The surface this antibody covers is a patchwork of loops, short helices and bits of strand, where acidic side chains sit among aromatic and aliphatic ones. It belongs to a Cyanovirin-N domain-containing protein from Trichoderma, and the sequence shown may be just one domain. Every structure and outcome here is a computed prediction, untested by experiment.

The target: MAFSQTAQDFRLDGSLLVATVATEAGDWVESVLDINEYIGNNDGFFEFGGSGIFDSVDVESWRLEGPLLITSLYRLDGSLAEEQVINLDDYIGNQDGVLVFNY

The starting antibody Fv: VH: QVQLVQSGAELKKPGSSVKVSCKASGYSSTNAWFNWVKQAPGQGLEWIGRIHSVADYKHYNQDFKDKATLTVDKSTNTAYMELSSLRSEDTAVYYCARRFNNQLIDWGQGTLVTVSS VL: DIQMTQSPSTLSASVGDRVTITCKASENIRIYVSWYQQKPGKAPKLLIYGAYDLRTGVPSRFSGSGSGTDFTLTISSLQPDDFATYYCGQRRPPNQTFGQGTKVEVK

The two are predicted to dock like this:
Amino acid sequence: MAFSQTAQDFRLDGSLLVATVATEAGDWVESVLDINEYIGNNDGFFEFGGSGIFDSVDVESWRLEGPLLITSLYRLDGSLAEEQVINLDDYIGNQDGVLVFNY
Amino acid sequence: QVQLVQSGAELKKPGSSVKVSCKASGYSSTNAWFNWVKQAPGQGLEWIGRIHSVADYKHYNQDFKDKATLTVDKSTNTAYMELSSLRSEDTAVYYCARRFNNQLIDWGQGTLVTVSS
Amino acid sequence: DIQMTQSPSTLSASVGDRVTITCKASENIRIYVSWYQQKPGKAPKLLIYGAYDLRTGVPSRFSGSGSGTDFTLTISSLQPDDFATYYCGQRRPPNQTFGQGTKVEVK
């Protein structure tokens, strides 16, 4: 389930996705998901099922545009790859007020 | 290819301080995180902390928060570690390292700091 | 902090032997373990990351296994170049910690 449909004020804080999300009871609570636990860097491309992506992001390009996560990634050789984009709504849902990564 | 080149060996007296540098080089901006590791003579590895080259992120091992100060010069891609109030227990080789996907993939050559009277 | 306990501390082996080094984490760290090789006077060198994955250029005689808290580095047939000290390391936020090291001595 796409998290952005039941979330507001979602943002990045370092590697953390922080959002106010709806519970099944209708309350709004803060939930935090550490993207660094679920996504790595495959030599300049997002690596789903990996980890540690934040070690090698270009911090100035690391951002959200709506549910889209956007960044340039450093390759193993130190070169900077072109910006990559993923839609976090394809991977992150809201389970009763808790952001959950599904890969 | 990313390379980390550290400043040379230091001989220091107890009570003084030392500042070790680590310059990252390659064709693009180097590692956004610099990690520092201590290895005392005949001992294993102790992680000191890490610093981000662009954002003001610093994380210290609790055991080193009162000993080490990490800084970075973004314009030269150089990280610095300053050790204060040096004691004989601070004698060690100090490494800087680049982390990638939670792994320390590139290491500097090490800087020997010797503290003796 | 997550403590990493390596065993053995020292291991004597002959060329051709199968060498096994173990590392135990004080908490579940899933697969977030690395193995490093260090020769005297040199910086550590990453061999294995993510518990299983060999870094490019590392000989296939090196392998890693385990998940959760128990991890193993195996050298299937020890070569003269493998005489070194080996460390496990973990980085599950916020800390980076290392095992005490295992010195592999050629008999």
């Amino acid at each position: 389930m796409a998290f952005s449909q039941t979330a507001q004020d979602f943002r990045l804080d370092g590697s953390l996705l922080v959002a106010t999300v709806a519970t099944e009871a209708g309350d709004w609570v803060e939930s935090v998901l550490d993207i660094n636990e679920y996504i790595g860097n495959n030599d300049g491309f997002f690596e789903f099922g990996g980890s540690g992506i934040f070690d090698s992001v270009d911090v100035e390009s690391w951002r959200l545009e709506g549910p889209l996560l956007i960044t340039s990634l450093y390759r193993l050789d130190g070169s900077l790859a072109e910006e990559q984009v993923i839609n976090l709504d394809d991977y992150i849902g809201n389970q009763d007020g808790v952001l959950v990564f599904n890969y | 290819q990313v390379q980390l080149v550290q400043s040379g060996a230091e001989l220091k007296k107890p009570g003084s301080s030392v500042k070790v540098s680590c310059k990252a080089s390659g064709y693009s901006s180097t590692n956004a995180w610099f990690n520092w590791v201590k290895q005392a003579p005949g001992q294993g590895l102790e992680w000191i902390g890490r610093i981000h080259s662009v954002a003001d992120y610093k994380h210290y091992n609790q055991d080193f928060k009162d000993k080490a100060t990490l800084t970075v010069d973004k314009s030269t891609n150089t990280a610095y570690m300053e050790l204060s109030s040096l004691r004989s227990e601070d004698t060690a080789v100090y490494y800087c390292a680049r982390r990638f996907n939670n792994q320390l993939i590139d290491w500097g050559q090490g800087t020997l700091v010797t503290v003796s009277s | 902090d997550i403590q990493m306990t390596q065993s053995p501390s020292t291991l004597s082996a002959s060329v051709g032997d199968r060498v096994t080094i173990t590392c135990k984490a004080s908490e579940n760290i899933r697969i977030y373990v690395s193995w490093y090789q260090q020769k005297p006077g040199k910086a550590p060198k990453l061999l294995i990351y993510g518990a299983y994955d060999l870094r490019t250029g590392v000989p296939s005689r090196f392998s890693g296994s385990g998940s959760g808290t128990d991890f193993t580095l195996t050298i299937s047939s020890l070569q003269p170049d493998d005489f070194a000290t080996y460390y496990c390391g973990q980085r599950r936020p916020p800390n980076q910690t290392f095992g005490q090291g295992t010195k592999v001595e050629v008999k």

Antibody residues are marked VH or VL and numbered sequentially along each chain, without an antibody numbering scheme. At the start, VH CDR-H3 lies against target Asn41, Asp55, Ser56 and Leu76. CDR-H2 covers target Phe54 and Val59, CDR-H1 reaches as far as target Ser79 and Leu80, and the VL chain meets target Glu37 and Ser51. Each trial modifies the running best, initially this design, and is compared with it.

Does VH p.Arg98Asn compromise binding relative to the running best?

Result: Yes, predicted binding is severely compromised. VH Arg98 in CDR-H3 hydrogen-bonds to the backbone of target Leu76, and with asparagine the antibody can no longer be placed reliably. Asparagine also donates hydrogen bonds, but it is uncharged and probably too short to reach.

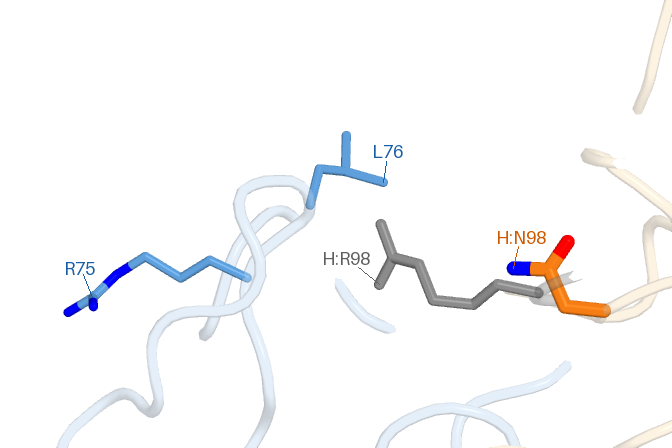
VH p.Arg98Asn by target Arg75 and Leu76, with the old side chain gray, the new one orange and target residues blue. Dashes in these pictures mark polar contacts in a single prediction; the text goes by what most predictions agree on, which may be fewer bonds.

Is binding gained or reduced with VH p.Tyr57Ser and p.Asn101Gln?

Result: Sharply reduced, in the prediction. VH Tyr57 in CDR-H2 rests against target Phe54, while VH Asn101 in CDR-H3 hydrogen-bonds to the backbone of target Asn41. The variant has no dependable binding position. Losing the ring or lengthening the amide could each be responsible.

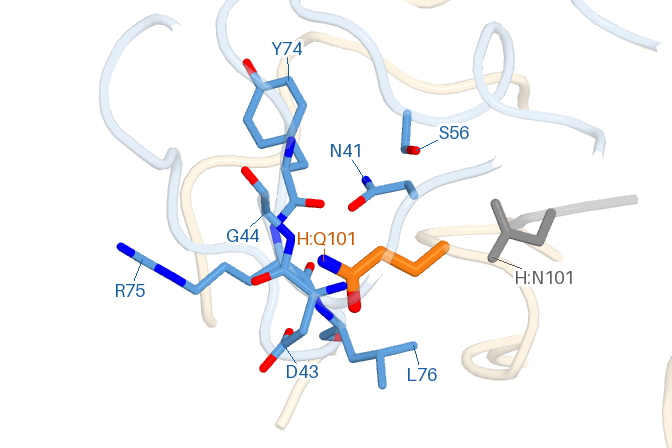
VH p.Asn101Gln laid onto the earlier pose, near target Asn41, Ser56 and Leu76.

Do VH p.Ala32Tyr and VL p.Arg30His hurt or help binding to the target?

Result: They are predicted to hurt badly. VH Ala32 in CDR-H1 has no lasting target contact, whereas VL Arg30 in CDR-L1 hydrogen-bonds to the backbone of target Glu37. The variant's placement is uncertain. Tyrosine may crowd its loop, or histidine may lack the reach and charge of arginine.

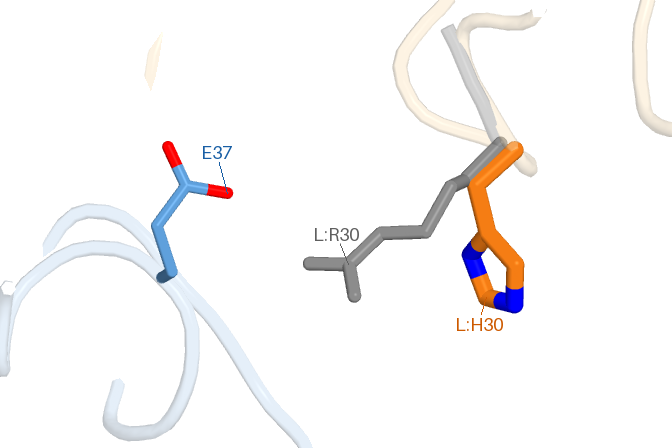
VL p.Arg30His laid onto the earlier pose, beside target Glu37.

How would VH p.Asn31Lys, p.Tyr57Gln and p.Arg98Glu, with VL p.Pro93Lys, change engagement with the target?

Result: Modelled engagement weakens greatly, and no clear binding arrangement emerges. VH Asn31 has no consistent contact at this stage, and VL Pro93 only grazes target Glu37. The other changes remove the ring against target Phe54 and the donor to target Leu76. Glutamate cannot donate to a backbone carbonyl, which makes it a suspect, though the changes cannot be separated.

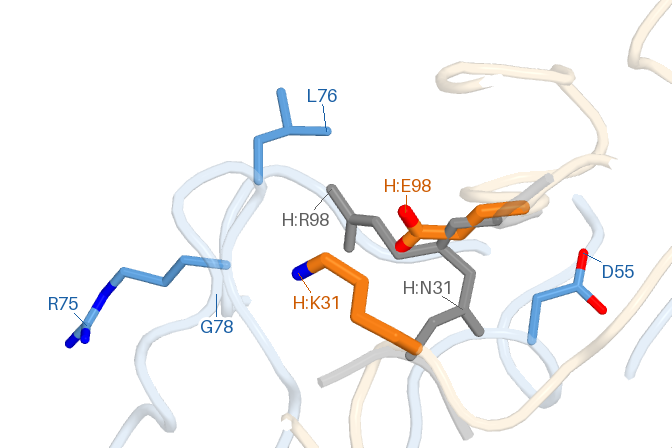
VH p.Asn31Lys and p.Arg98Glu, with target Asp55, Arg75, Leu76 and Gly78.

What consequence does VH p.Trp33Pro, with VL p.Ile31Glu, p.Arg55Gly and p.Arg92Glu, have for binding?

Result: Predicted binding becomes stronger, and all four changes enter the running best. VH Trp33 in CDR-H1 lies against target Phe54 and Asp55 and hydrogen-bonds to the Phe54 backbone. Proline keeps only the Asp55 contact, but VH His52 now meets target Phe54 and VH Tyr27 meets target Gly78. Removing the bulky ring may let the loops settle differently.

VL positions 31 and 55 make no stable contact before or after, and VL Glu92 lands near the like charge of target Glu37, normally a liability. No single change can take the credit.

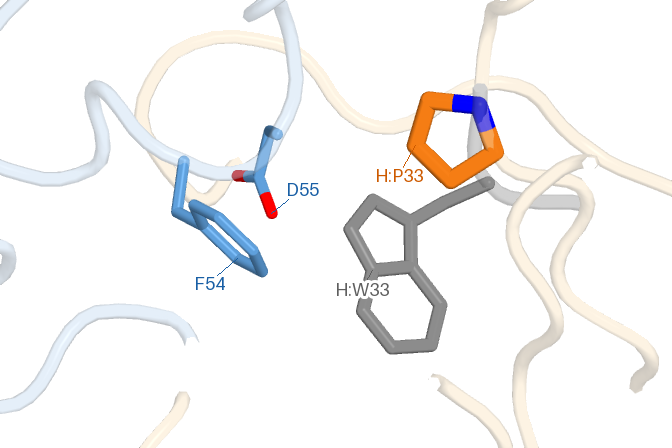
VH p.Trp33Pro beside target Phe54 and Asp55.

Do VH p.Ser29Asn and p.Arg98Ser compromise binding relative to the running best?

Result: Yes, computed binding is weaker. In CDR-H1, VH Ser29 hydrogen-bonds to target Tyr74; asparagine leans on that ring and bonds to the target Asp55 backbone instead. VH Ser98 loses the link to target Leu76. The antibody shifts, picking up hydrogen bonds elsewhere but separating VH Tyr27 from target Gly78 and VH Asn31 from target Asp58. The new bonds apparently do not make up for these losses.

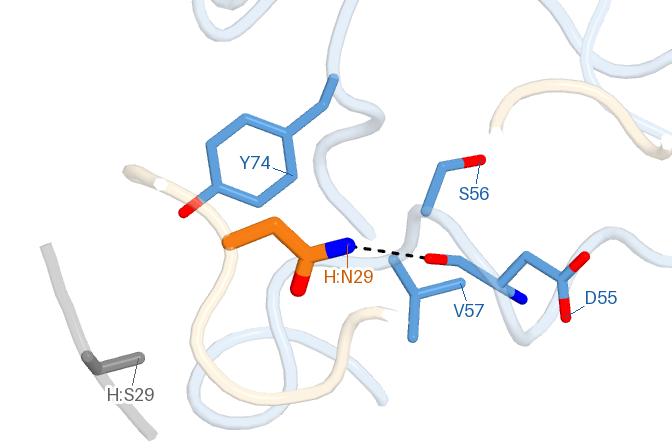
VH p.Ser29Asn with target Asp55 and Tyr74, the old binder laid onto the new pose.

Is binding gained or reduced with VH p.Lys58Ile and p.Gln103His?

Result: Gained, according to the prediction, and both changes are kept. Neither position, in CDR-H2 and CDR-H3 respectively, holds a contact with the target before or after. In CDR-H1, however, VH Ser29 now nestles against target Tyr74, and the VH Ala32 backbone hydrogen-bonds to it. The benefit looks indirect, perhaps through loop positioning.

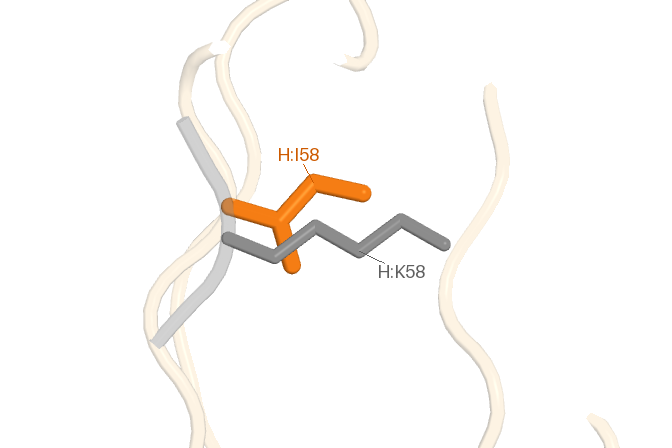
VH p.Lys58Ile, with no target residue close enough to draw.

Does VH p.His52Asp hurt or help binding to the target?

Result: It hurts predicted binding greatly. VH His52 in CDR-H2 covers target Phe54 and Val59 and hydrogen-bonds to the Phe54 backbone. With aspartate, the complex has no trustworthy arrangement. A small, charged carboxylate is probably a poor substitute for a ring on this hydrophobic patch, especially with acidic target residues nearby.

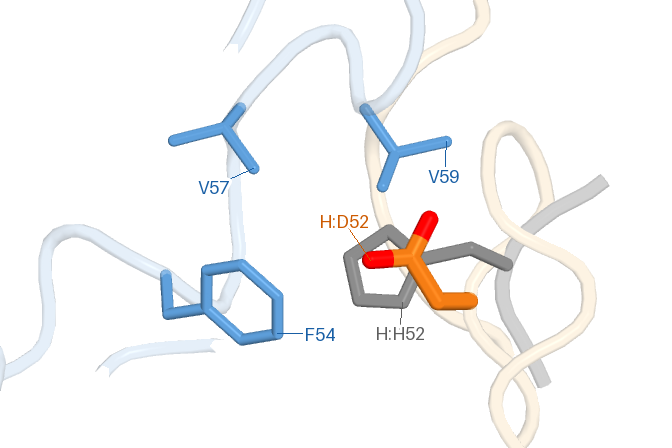
VH p.His52Asp laid onto the earlier pose, near target Phe54, Val57 and Val59.

How would VH p.Phe100Gly change engagement with the target?

Result: Computed engagement weakens drastically. VH Phe100 in CDR-H3 fits among target Asn41, Ser56, Arg75 and Leu76, and without it the antibody finds no convincing seat. Glycine presumably leaves that space empty and makes the loop more flexible too.

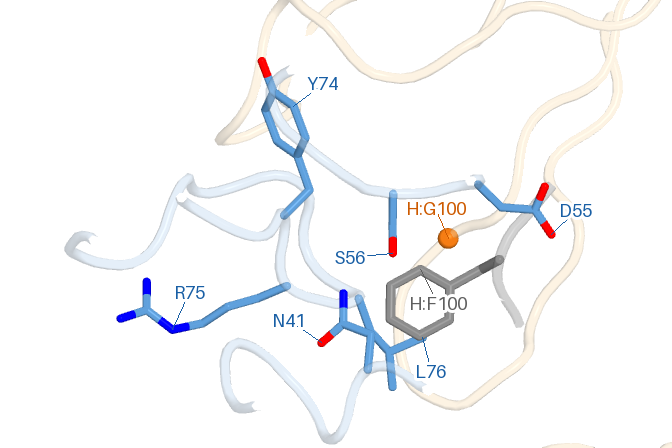
VH p.Phe100Gly laid onto the earlier pose, among target Asn41, Ser56, Arg75 and Leu76.

What consequence do VH p.Pro33Phe, p.Val54Glu and p.Arg98Lys, with VL p.Arg91Ile, have for binding?

Result: Binding is expected to become much weaker, with the placement unresolved. In the running best, VH Pro33 touches target Asp55, and VL Arg91 in CDR-L3 forms a salt bridge with that aspartate. VH Val54 sits against target Val59 and Glu60, where a glutamate could be repelled. VH Arg98 bonds to the backbones of target Arg75 and Leu76, and lysine keeps its charge but lacks its branched array of donors. Any of these could contribute.

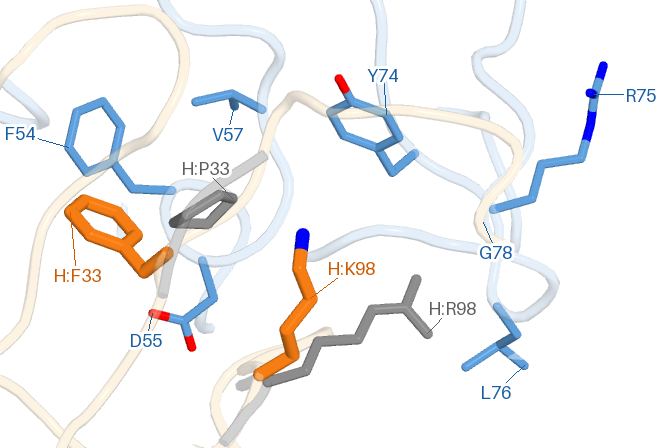
VH p.Pro33Phe and p.Arg98Lys laid onto the earlier pose, near target Asp55, Arg75 and Leu76.

Do VH p.Tyr57Trp and VL p.Tyr32Phe compromise binding relative to the running best?

Result: No, predicted binding roughly matches it, and the changes are not adopted. VH Trp57 keeps the tyrosine's contacts with target Gly14, Phe54 and Val59 and adds target Trp62. VL Phe32 in CDR-L1 lies against target Ser51, as the tyrosine does. Preserving a ring seems sufficient at both sites.

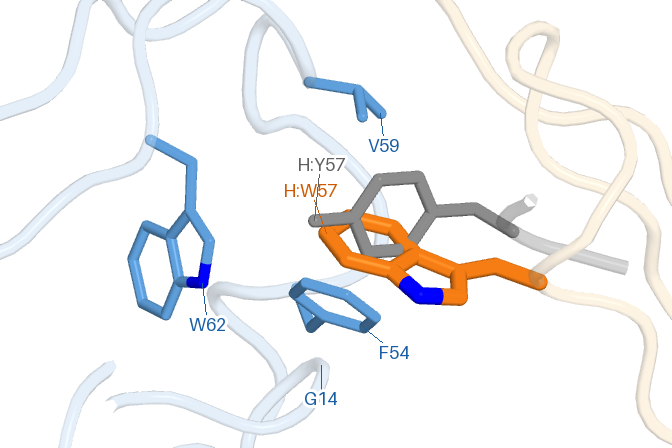
VH p.Tyr57Trp with target Gly14, Phe54, Val59 and Trp62.

Is binding gained or reduced with VH p.Leu104Phe?

Result: Gained in the prediction, so VH Phe104 joins the running best. Neither leucine nor phenylalanine at this CDR-H3 position holds a target contact, and VH Phe100 even loses touch with target Arg75. The contacts do not explain the gain, though a larger side chain might brace the loop from within the antibody.

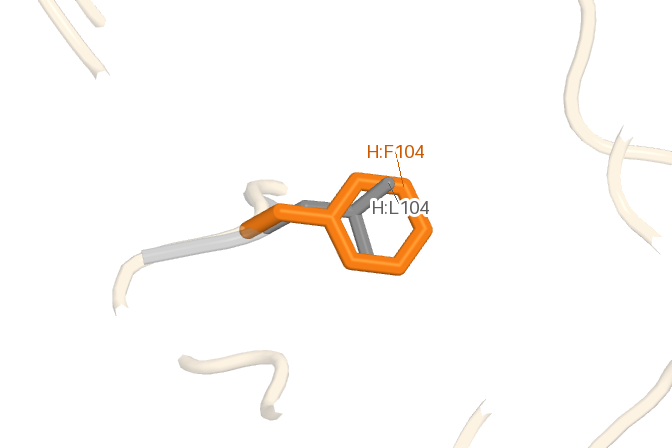
VH p.Leu104Phe, with no target residue near enough to show.

Do VH p.Ser28Val and p.Arg99Tyr hurt or help binding to the target?

Result: They hurt modelled binding severely, leaving the antibody's position in doubt. VH Ser28 in CDR-H1 pairs backbone to backbone with target Gly78, touches Ser79 and hydrogen-bonds to the Leu80 backbone. VH Arg99 in CDR-H3 forms a salt bridge with target Asp55. Valine lacks the hydroxyl and tyrosine lacks the charge, so either loss could matter.

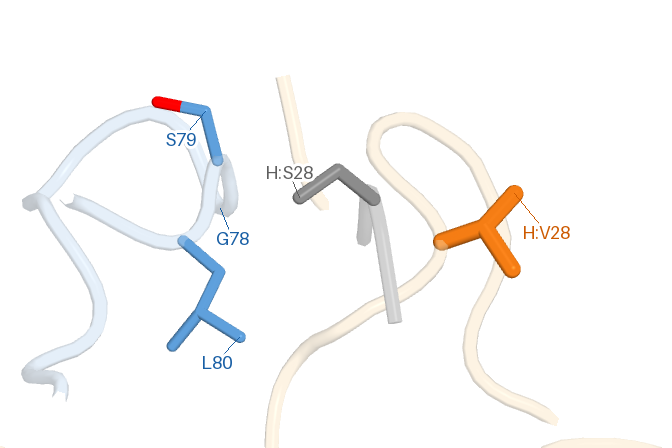
VH p.Ser28Val laid onto the earlier pose, beside target Gly78, Ser79 and Leu80.

How would VH p.Arg99Ile change engagement with the target?

Result: Predicted engagement weakens greatly. Isoleucine still touches target Asp55, but the salt bridge is gone. VH Arg98 also loses its bond to the target Arg75 backbone, although VH Phe100 regains contact with that residue. This lone change suggests that Asp55 needs a positive partner here, and that simply covering it is not enough.

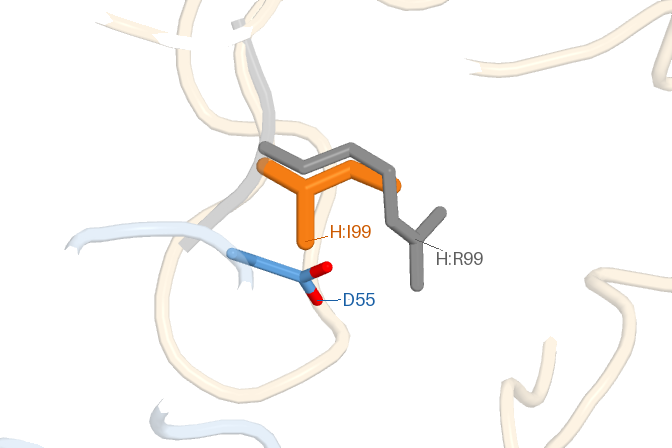
VH p.Arg99Ile beside target Asp55.

What consequence do VH p.Phe100Tyr and p.Asn101Ala have for binding?

Result: Computed binding becomes far weaker. VH Tyr100 adds hydrogen bonds to target Asn41 and Asp43 and touches Arg75, but leaves Ser56. VH Ala101 gives up target Asn41 and touches Gly52 instead. VH Arg50 replaces VH Arg99 as the salt-bridge partner of target Asp55, while CDR-H1 loses contacts with target Tyr74 and Gly78. The rearrangement seems to cost more than the new bonds return, though neither change is isolated.

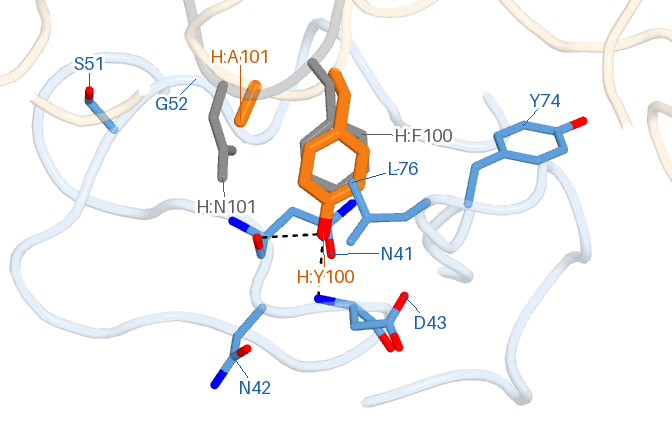
VH p.Phe100Tyr and p.Asn101Ala near target Asn41, Asp43, Gly52 and Leu76.

Do VH p.Ser28Arg and VL p.Arg91Trp compromise binding relative to the running best?

Result: Yes, predicted binding suffers heavily. VH Arg28 still touches target Ser79 but loses the hydrogen bonds to Gly78 and Leu80, and VH Tyr27 also leaves target Gly78. VL Arg91, by now paired with target Glu37, trades that salt bridge for a tryptophan that only brushes target Ser51. Small gains at target Tyr74 and Arg75 apparently cannot offset polar losses on both chains.

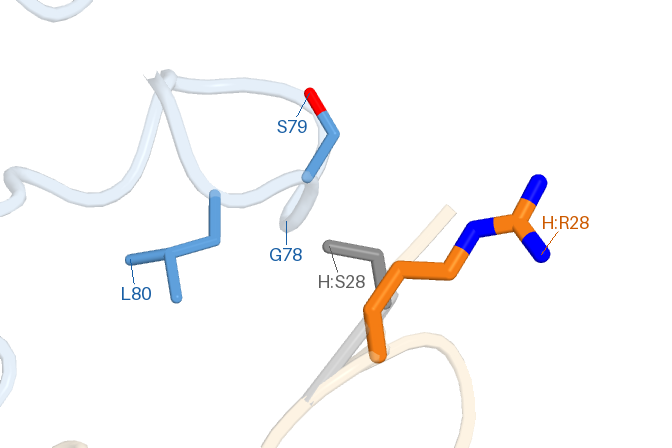
VH p.Ser28Arg beside target Gly78, Ser79 and Leu80.

The best design overall carries VH p.Trp33Pro, p.Lys58Ile, p.Gln103His and p.Leu104Phe, with VL p.Ile31Glu, p.Arg55Gly and p.Arg92Glu. It is predicted to bind far better than the start, and its interface is modelled with confidence.

Its sequence: VH: QVQLVQSGAELKKPGSSVKVSCKASGYSSTNAPFNWVKQAPGQGLEWIGRIHSVADYIHYNQDFKDKATLTVDKSTNTAYMELSSLRSEDTAVYYCARRFNNHFIDWGQGTLVTVSS VL: DIQMTQSPSTLSASVGDRVTITCKASENIREYVSWYQQKPGKAPKLLIYGAYDLGTGVPSRFSGSGSGTDFTLTISSLQPDDFATYYCGQREPPNQTFGQGTKVEVK

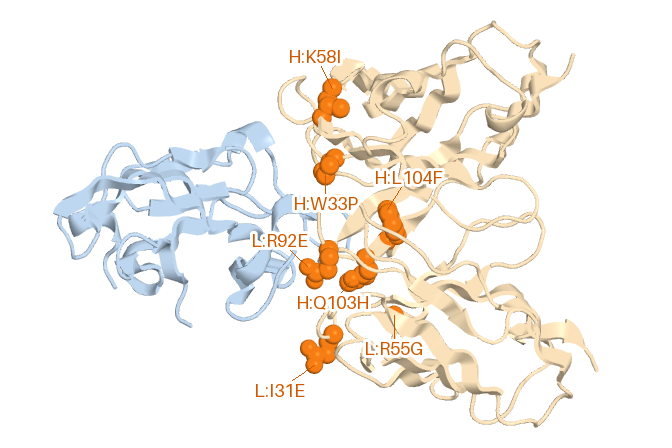
The whole final complex, target pale blue and binder pale orange, with side chains that differ from the start as orange spheres.

What does this target want? The predictions favor arginine at VH 98, reaching the backbone of target Arg75 and Leu76, and at VH 99, pairing with target Asp55. They favor phenylalanine at VH 100, among target Asn41, Ser56 and Leu76, and histidine at VH 52, over target Phe54 and Val59. Each is supported by a change made on its own.

With less certainty, they favor an aromatic ring at VH 57 and VL 32, serine at VH 28 along the target Gly78 to Leu80 loop, asparagine at VH 101 against target Asn41, and arginines at VL 30 and 91 facing target Glu37. The final model also has CDR-H1 gathered around target Tyr74, with VH Asn31 bonding to target Asp58 and Glu60 and framework VH Lys74 pairing with that glutamate.

The predictions argue against shortening or neutralizing the CDR-H3 arginines, stripping the ring from VH 100, or placing an acid against target Phe54 and Val59. Extra contacts alone do not ensure a predicted gain. The improvements come from variants that leave these anchors in place and mostly change residues with little direct contact with the target.